The binder, a nanobody, covered a largely helical surface of a Gcp-like domain-containing protein from Oenococcus, along with an adjoining glycine-rich loop and parts of the nearby strands. The structures and every effect on binding described here were computed, and none was measured.

Target sequence: MKILSIDTSGSSLNVGLLDSSTGLFFAHEHTKDEARTHSMKILPAIQALMTKAGWSFDQLDRIALTAGPGSFTGLRIGAAVAKMIAGQTFAELVPVSTLEMIALSARLSAADPNTTSYLPMINARNHNVFAAICRPGKPLDDEGHWPFADFLSKAPKNSIFVFEQGTGDDFKAEIQTAGLKFIEQPSEKLIDAKLLAQQGLSAARADADSFAPRYLRKTAAEMAWLKKHPDAGDGDYAKYVSEV

Starting nanobody: QVQLQESGGGLVQAGGSLRLSCAASGNTDSIIVDGWYRQAPGKERELVASITAGVYTLYADSVKGRFTISRDNAKNTVYLQMNSLKPEDTAVYYCAAITDNGGRGPVDFDNLFDYWGQGTQVTVSS

The two are predicted to dock like this:
């Protein structure tokens, strides 16, 4: 399978090409001269990788991309580019949670990957976070938009918070007071482009019928709230929790 | 707020050409992606061309080599030059824009474009 991976959720552009039959992988090289935005970088980066691999767009089987949470503008640029490429080809779109990718990427370099819980988080302003609990060998749990104190109270013992360098300064003292650890990752390492492409290998993740937004799993509490508020949209639960 | 207005649609014989225009007004500096969609009767709306950052173009296979998207930044206008038109190109054509409004959250992949024009009919007779 030939897979293009795209992450535009954070400050850096993470793009890769994977040939799963050979294990061959090419990644976008981050440069120091970055006056450009995601809108200026994404297509040149993809084209440079395709040229390096000797591939044409019609050879792609899948496009795996982060669906959020994250930079709303960055995510929409990535999604628009991905949909246009998929519309030219038979490639399937595989949306992946940004929080899932942060947790999986952190686990790559872990000394104790089978015993440590990771708490991927994205600063959501007003002392709120997008966050989830990633227990060893388990899918994400409690993925949502939380007041930080509430999310912190649910953290398993020996958990490690993971967030982009420079985005979590307001939370560090609270994490340390709770007896927990954190990892800061530069944005180019926060989401591993190869792991993202590998998430695209699962045929069960390619919902071809609707391309339904699978970009954020709702918690049991959020699902119960939505049943009581049928006119509510995505994100309204987070506003309700923040106000209470 | 951004308003989009299409023009340049009409009736044309197969093999002919049309140029669609999409004039933008309001907060046009916030636009980051321009797109042209079309919807034929009984079909789903499809993205046929996009221009990112006013420079980088992508096309659907069905129009590649025949259609050209471009942007005049001074006029805040996006064009779709349609050459070698076929009866299959008959549709209502919509321009659309993605804007940079900031914020954070998950993205809805089925609703990427923030602003839409009212549409212009293109009819290609055999």
């Amino acid at each position: 399978m030939k897979i293009l991976s795209i992450d535009t959720s954070g400050s850096s552009l993470n793009v890769g090409l994977l040939d799963s039959s050979t294990g061959l992988f090419f990644a976008h090289e981050h440069t120091k001269d970055e006056a450009r935005t995601h809108s200026m970088k994404i297509l040149p980066a993809i084209q440079a990788l395709m040229t390096k691999a000797g591939w044409s767009f019609d050879q792609l089987d899948r496009i795996a991309l982060t669906a959020g949470p994250g930079s709303f503008t960055g995510l929409r640029i990535g999604a628009a580019v991905a949909k246009m490429i998929a519309g030219q080809t038979f490639a399937e779109l595989v949306p992946v949670s940004t929080l899932e990718m942060i947790a999986l990427s952190a686990r790559l370099s872990a000394a104790d990957p089978n015993t440590t819980s990771y708490l991927p988080m994205i600063n959501a302003r007003n002392h709120n976070v997008f966050a989830a609990i990633c227990r060893p060998g388990k899918p994400l749990d409690d993925e949502g938009h939380w007041p930080f104190a509430d999310f912190l109270s649910k953290a398993p013992k020996n958990s490690i918070f993971v967030f982009e360098q420079g985005t979590g300064d307001d939370f560090k003292a609270e994490i340390q007071t709770a007896g927990l650890k954190f990892i800061e990752q530069p944005s180019e390492k926060l989401i591993d482009a190869k792991l993202l492409a590998q998430q695209g290998l699962s045929a069960a993740r390619a919902d071809a019928d609707s391309f339904a937004p699978r970009y954020l799993r709702k918690t049991a509490a959020e699902m119960a709230w939505l049943k009581k508020h049928p006119d509510a949209g995505d994100g309204d639960y987070a506003k309700y929790v923040s106000e209470v | 707020q951004v308003q989009l207005q299409e023009s340049g649609g009409g009736l044309v014989q197969a093999g002919g050409s049309l140029r669609l225009s999409c004039a933008a007004s309001g907060n046009t500096d916030s636009i980051i992606v321009d797109g042209w969609y079309r919807q034929a009767p009984g079909k789903e709306r499809e993205l046929v061309a996009s221009i990112t950052a006013g420079v980088y173009t992508l096309y659907a296979d069905s129009v590649k080599g025949r259609f050209t998207i471009s942007r005049d930044n001074a006029k805040n206008t996006v064009y779709l030059q349609m050459n070698s038109l076929k009866p299959e190109d008959t549709a209502v054509y919509y321009c659309a824009a993605i804007t940079d409004n900031g914020g954070r959250g998950p993205v809805d992949f089925d609703n990427l474009f923030d602003y839409w024009g009212q549409g212009t009919q293109v009819t290609v007779s055999s």

Residues are numbered sequentially along each chain, without an antibody numbering scheme. The binder's CDR2 lay against the target helices bearing Leu43 and Met84, while its long CDR3 ran past Arg76 and along the loop from Ala67 to Phe72. Each variant was built on the best design so far, called the incumbent, and compared with it.

Pro106Val changed a CDR3 proline that rested against the target's Tyr215. Computationally, the binder carrying it bound more favorably than the starting design, and it became the incumbent. The valine kept Tyr215 and added Gly68, Pro69 and Phe211, although the backbone of binder Tyr59 lost a hydrogen bond to target Gln88. A branched side chain, on a backbone freed from the proline ring, probably fitted this nonpolar patch more closely.

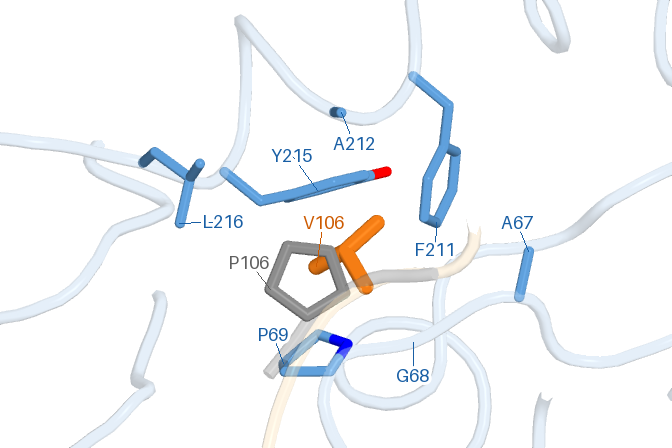
Pro106Val near Gly68, Pro69, Phe211 and Tyr215, with the old side chain in gray, the new one in orange and target residues in blue. Throughout, dashed lines are the polar contacts of just the one model drawn; the text goes by what most predictions agree on, which may be fewer bonds.

Leu112Ile altered a CDR3 leucine that lay against the target's Arg76, Ala79 and Ala80 and made a backbone hydrogen bond to Arg76. Interaction with the target was predicted to be essentially unaffected, and the incumbent stayed. Isoleucine covered the same residues and reached Lys83, but the backbone bonds from binder positions 112 and 99 to Arg76 disappeared. Similar nonpolar bulk apparently served about as well.

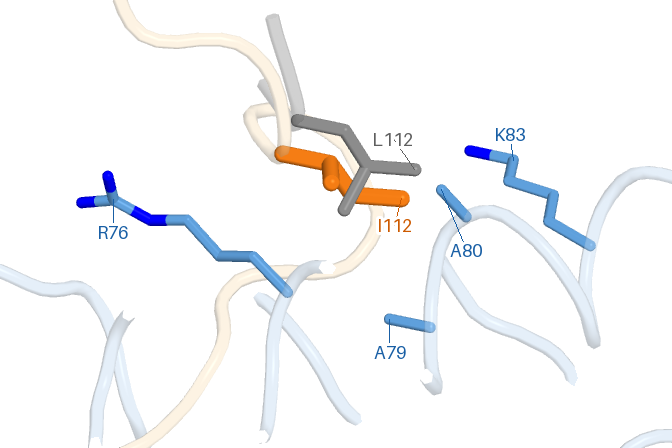
Leu112Ile beside target Arg76, Ala79, Ala80 and Lys83.

Leu112Ser replaced the same leucine, on that stretch of target helix, with a small polar residue. Predicted affinity fell far below the incumbent's, and leucine was kept. The variant could not be placed on the target reliably. Together with the isoleucine result, this suggested that the two alanines and the aliphatic stem of Arg76 need a sizeable hydrophobic cover.

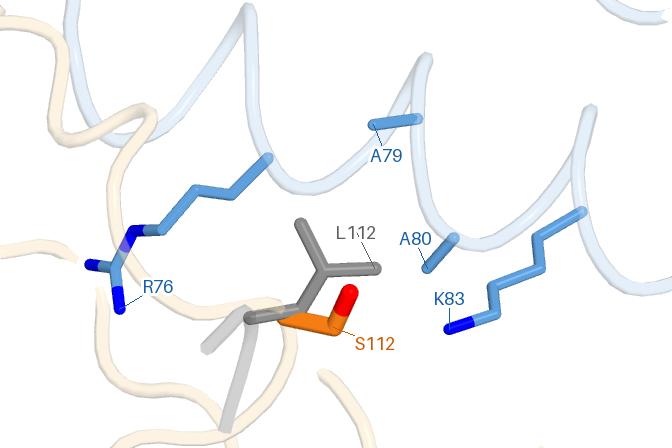
Leu112Ser, overlaid on the earlier design's pose, with target Arg76, Ala79, Ala80 and Lys83.

Ile32Val shortened a CDR1 side chain that touched the target's Ile77. In the model, this binder compared favorably with the incumbent and replaced it. Valine still touched Ile77, and the distant bond between binder Tyr59 and target Gln88 returned. The local contacts did not explain the gain, though a smaller residue may have let the binder settle differently.

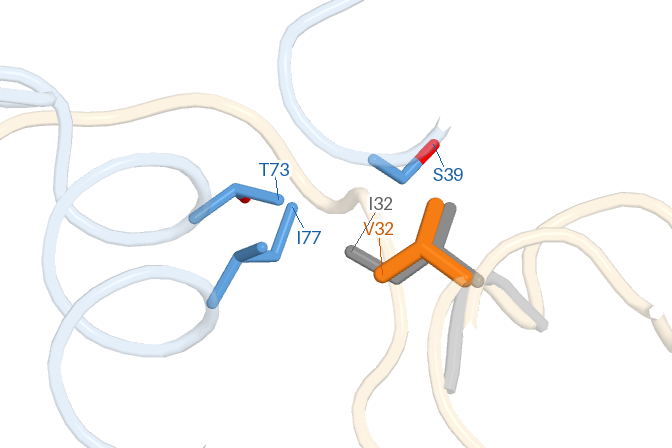
Ile32Val near target Ser39, Thr73 and Ile77.

Thr52Lys put a long, charged side chain in CDR2, where threonine had sat against the target's Ser39. The interaction was predicted to be strongly disfavored, so the substitution was dropped. No dependable binding arrangement emerged. Lysine may have been too long for the site, or its charge poorly accommodated near the target's nonpolar Leu43, Ile77 and Val81.

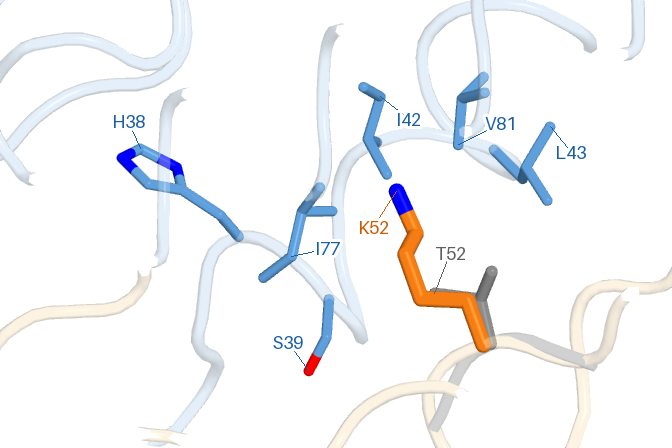
Thr52Lys, overlaid on the earlier design's pose, among target Ser39, Leu43, Ile77 and Val81.

Leu58Pro and Asp108Leu came together. Leu58, in CDR2, had nestled against the target's Leu43, Val81 and Met84, whereas Asp108, in CDR3, had no consistent partner on the target. Computed affinity was greatly diminished, and neither was kept. The model found no convincing complex. Proline could have removed hydrophobic packing and distorted the binder's backbone, but its effect could not be separated from that of Asp108Leu.

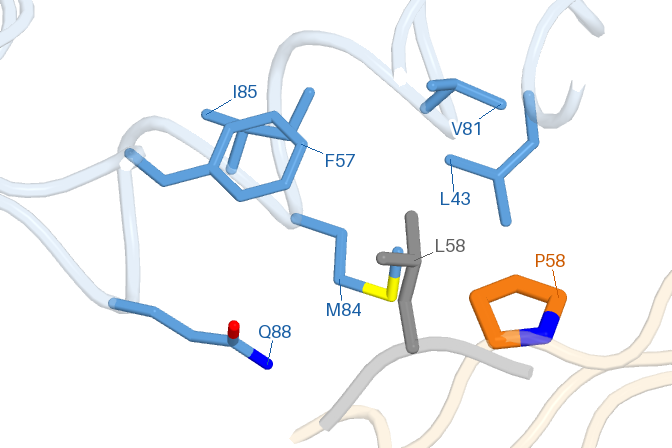
Leu58Pro with target Leu43, Val81, Met84 and Ile85.

Gly105Met added a side chain to a CDR3 glycine that was hydrogen-bonded, backbone to backbone, with the target's Gly70. Computationally, this binder bound far less favorably than the incumbent and was discarded. The bond survived, methionine touched Phe72, and other contacts appeared, including binder Arg104 with target Ile122. However, binder Val106 lost Gly68 and Phe211, and Val107 lost Ala79. Accommodating the long methionine may have shifted these valines out of their seats.

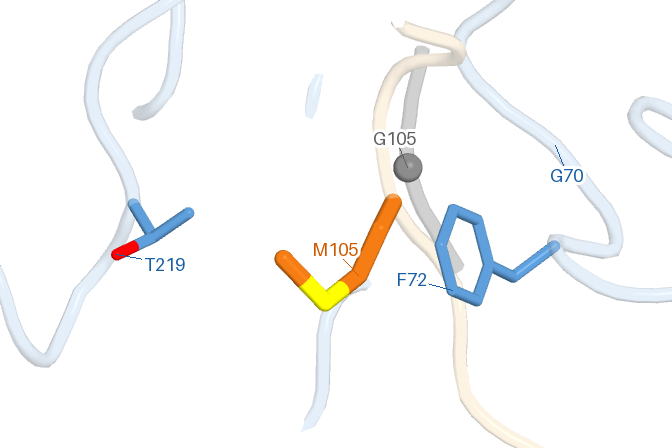
Gly105Met near target Gly70, Phe72 and Thr219.

Gly103Leu changed another CDR3 glycine, whose backbone paired with that of the target's Phe72. The predicted interaction was about the same, leaving the incumbent in place. Leucine preserved the pairing and touched Phe72, Lys239 and Ser242, while binder Gly102 bonded to the backbone of target Val244 and Arg104 met Ile122. Most of these additions involved the target's C-terminal tail, which may be too mobile to reward contact.

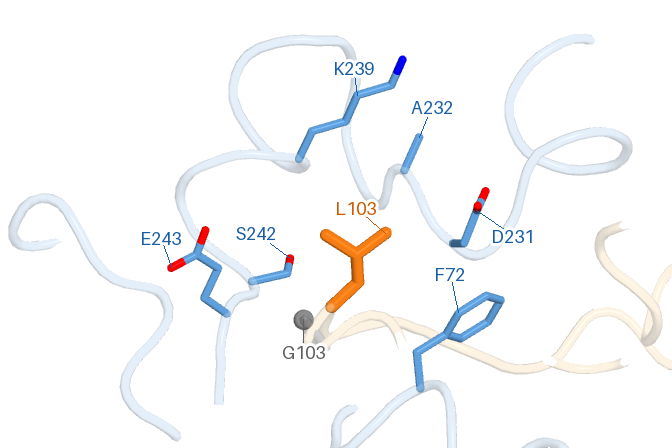
Gly103Leu beside target Phe72, Lys239 and Ser242.

Asn101Thr and Gly103Glu were combined in CDR3, where Asn101 had only grazed the target's Thr73 and Gly103 made the backbone bond to Phe72. Modelled affinity stayed near the incumbent's, and the pair was not adopted. Thr101 gained a backbone hydrogen bond to Thr73, and Glu103 kept the bond to Phe72. Since both leucine and glutamate were tolerated, position 103 seemed to work mainly through its backbone.

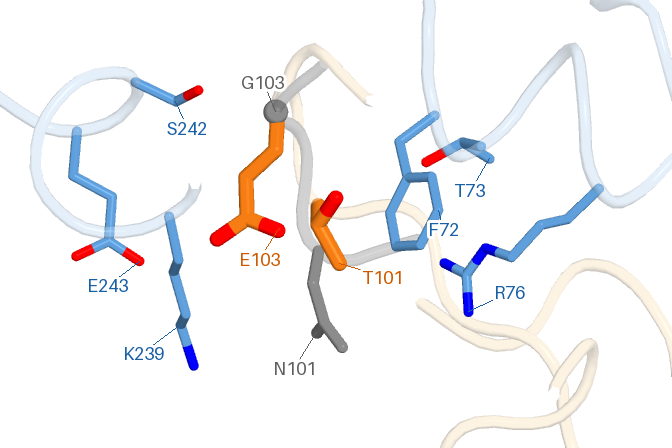
Gly103Glu and Asn101Thr near target Phe72, Thr73, Arg76 and Lys239.

Gly102Asn and Asp114Gln also both fell in CDR3. Gly102 had brushed the target's Phe72 and Thr73, and Asp114 had formed a salt bridge with Arg76. The binder carrying both was computed to bind much less favorably, and the incumbent stood. Its position on the target was uncertain. Neutral glutamine cannot supply the charge that paired with Arg76, but losing glycine's flexibility could also have upset the loop, and neither change was tested alone.

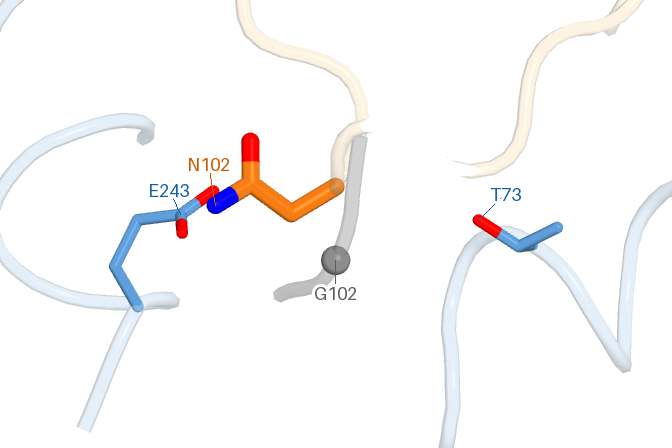
Gly102Asn, overlaid on the earlier design's pose, near target Thr73 and Glu243.

Leu58Phe enlarged the CDR2 leucine lying against the target's Leu43, Val81 and Met84. Interaction with the target was predicted to be heavily disfavored, and leucine remained. The ring kept Leu43 and Met84 but exchanged Val81 for Ile85. This site probably selects for shape as well as hydrophobicity, with a flat, rigid ring unable to sit between the helices as leucine did.

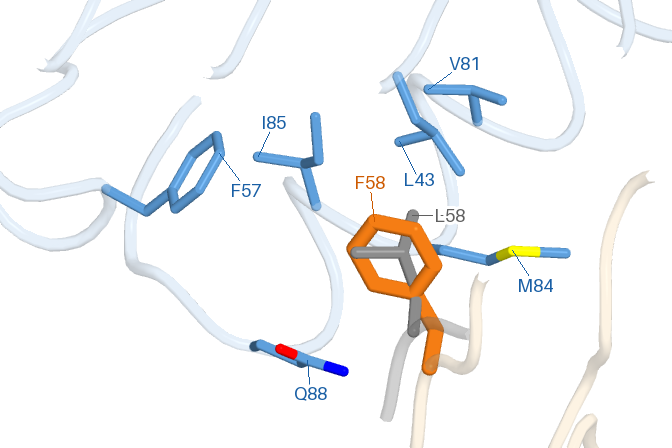
Leu58Phe among target Leu43, Val81, Met84 and Ile85.

Tyr56Met removed a CDR2 aromatic that, in the incumbent, covered the target's Met40, Leu43 and Pro44 and hydrogen-bonded to Arg36. Predicted affinity was diminished, so tyrosine stayed. Methionine held on to Leu43 alone. Binder Ala53 also lost target Ser39, while Val33 gained Ile77. A narrow, flexible chain probably could not replace the broad ring and its polar hydroxyl on this helix.

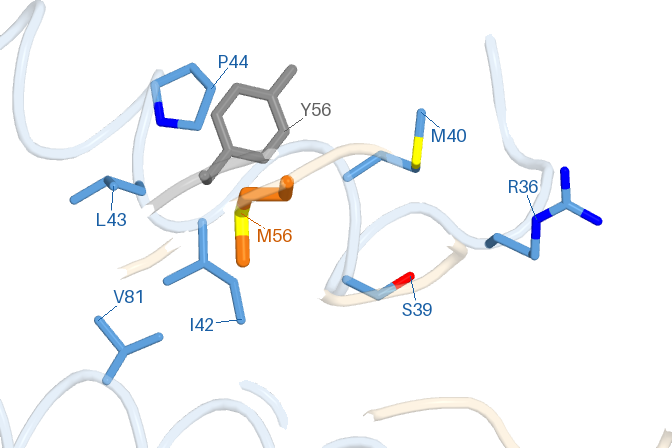
Tyr56Met near target Arg36, Met40, Leu43 and Pro44.

Ser50Met and Arg104Glu were introduced together. Ser50, in CDR2, had scarcely reached the target's Met84, and Arg104, in CDR3, had leaned on Gly70. Computationally, the binder carrying them bound more favorably and became the incumbent. Met50 contacted Ala80, Val81 and Met84, while Glu104 kept Gly70, added Phe130 and formed a salt bridge with Arg125. Elsewhere, binder Thr52 bonded to the backbone of target Ser39, Val33 met Ile77, and Val107 lost Arg76. Filling a hydrophobic gap and reversing a like charge near Arg125 were both plausible benefits, but neither was isolated.

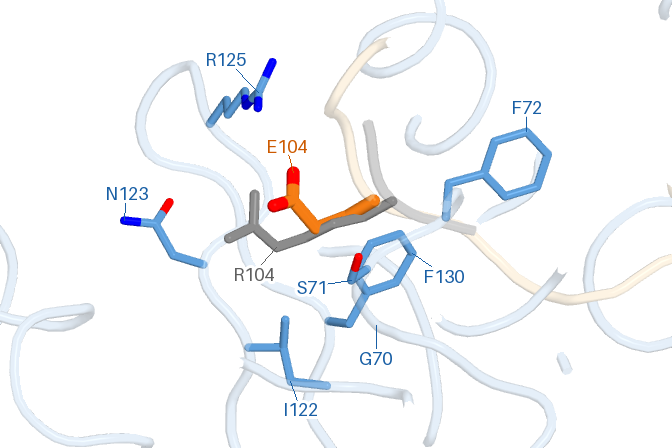
Arg104Glu with target Gly70, Arg125 and Phe130.

Thr57Ile was paired with Leu112Ile. Thr57, in CDR2, made only glancing contact with the target's Leu43, and Leu112 still covered Arg76, Ala79 and Ala80. The interaction was expected to be little changed, and neither substitution was carried forward. Ile57 remained peripheral, and Ile112 reproduced the leucine's contacts, backbone bond included. Small rearrangements, such as binder Thr99 switching its backbone bond from target Arg76 to Thr73 and binder Phe113 reaching Ala80, apparently brought no net gain.

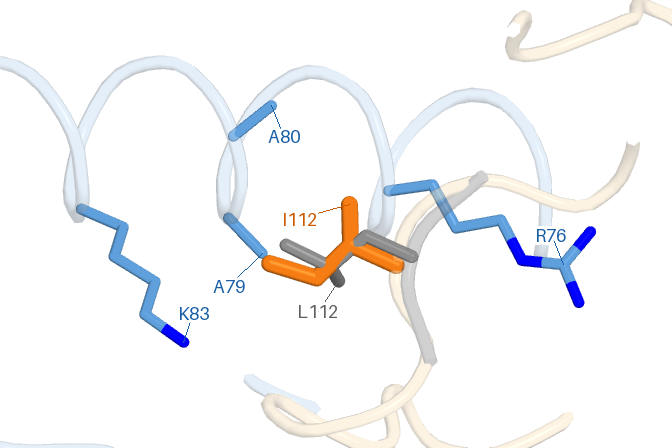
Leu112Ile against target Arg76, Ala79, Ala80 and Lys83.

Gly105Asn and Phe109Leu both altered CDR3. Gly105 paired with the backbone of the target's Gly70, while Phe109 reached Leu65, Ala67, Ala79, Leu93 and Pro95 and made a backbone bond to Lys83. Predicted affinity was roughly retained, and the incumbent was kept. Both backbone bonds persisted and Asn105 touched Phe72, but Leu109 packed only against Pro95. Binder Asp110 gained a salt bridge with target Lys83, and Val107 traded Ala79 for Phe72 and Arg76, which may have offset the emptier pocket. In this combination, at least, position 105 did not have to be glycine.

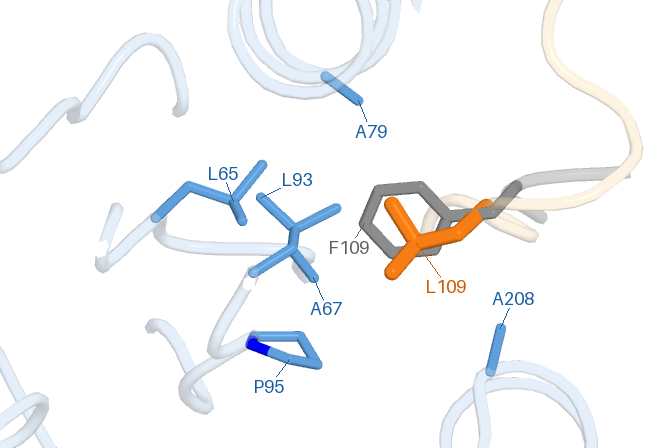
Phe109Leu among target Leu65, Ala67, Ala79, Leu93 and Pro95.

The best design overall carried Ile32Val, Ser50Met, Arg104Glu and Pro106Val. It was predicted to bind far better than the starting nanobody, with a confidently modelled interface.

Its sequence: QVQLQESGGGLVQAGGSLRLSCAASGNTDSIVVDGWYRQAPGKERELVAMITAGVYTLYADSVKGRFTISRDNAKNTVYLQMNSLKPEDTAVYYCAAITDNGGEGVVDFDNLFDYWGQGTQVTVSS

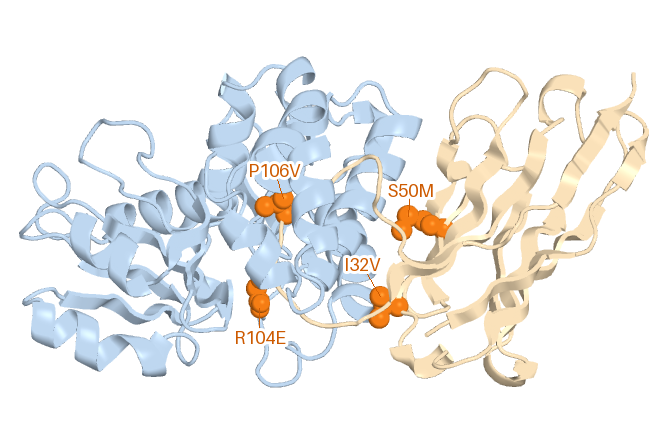
The whole final complex, with the target in pale blue, the binder in pale orange and the side chains that differ from the start as orange spheres.

The predictions favored a binder with well-fitted hydrophobic side chains on the target's helices: leucine at binder position 58, leucine or isoleucine at 112, valine at 32, and tyrosine at 56 over target Met40, Leu43 and Pro44. Along the glycine-rich loop, they favored valine at 106, with backbone hydrogen bonds from binder positions 103, 105 and 107. Methionine at 50 and glutamate at 104, facing target Met84 and Arg125 respectively, were favored as a pair. Binder Asp114 opposite target Arg76 and Phe109 in its pocket remained in the best design, though neither was tested alone and leucine at 109 was tolerated alongside Asn105.

The substitutions to avoid, by these predictions, were serine at 112, lysine at 52, phenylalanine at 58, and methionine at 56 or 105, as well as the pairs Leu58Pro with Asp108Leu and Gly102Asn with Asp114Gln. Changes at 57, 101 and 103 offered no evident advantage, even when they added contacts.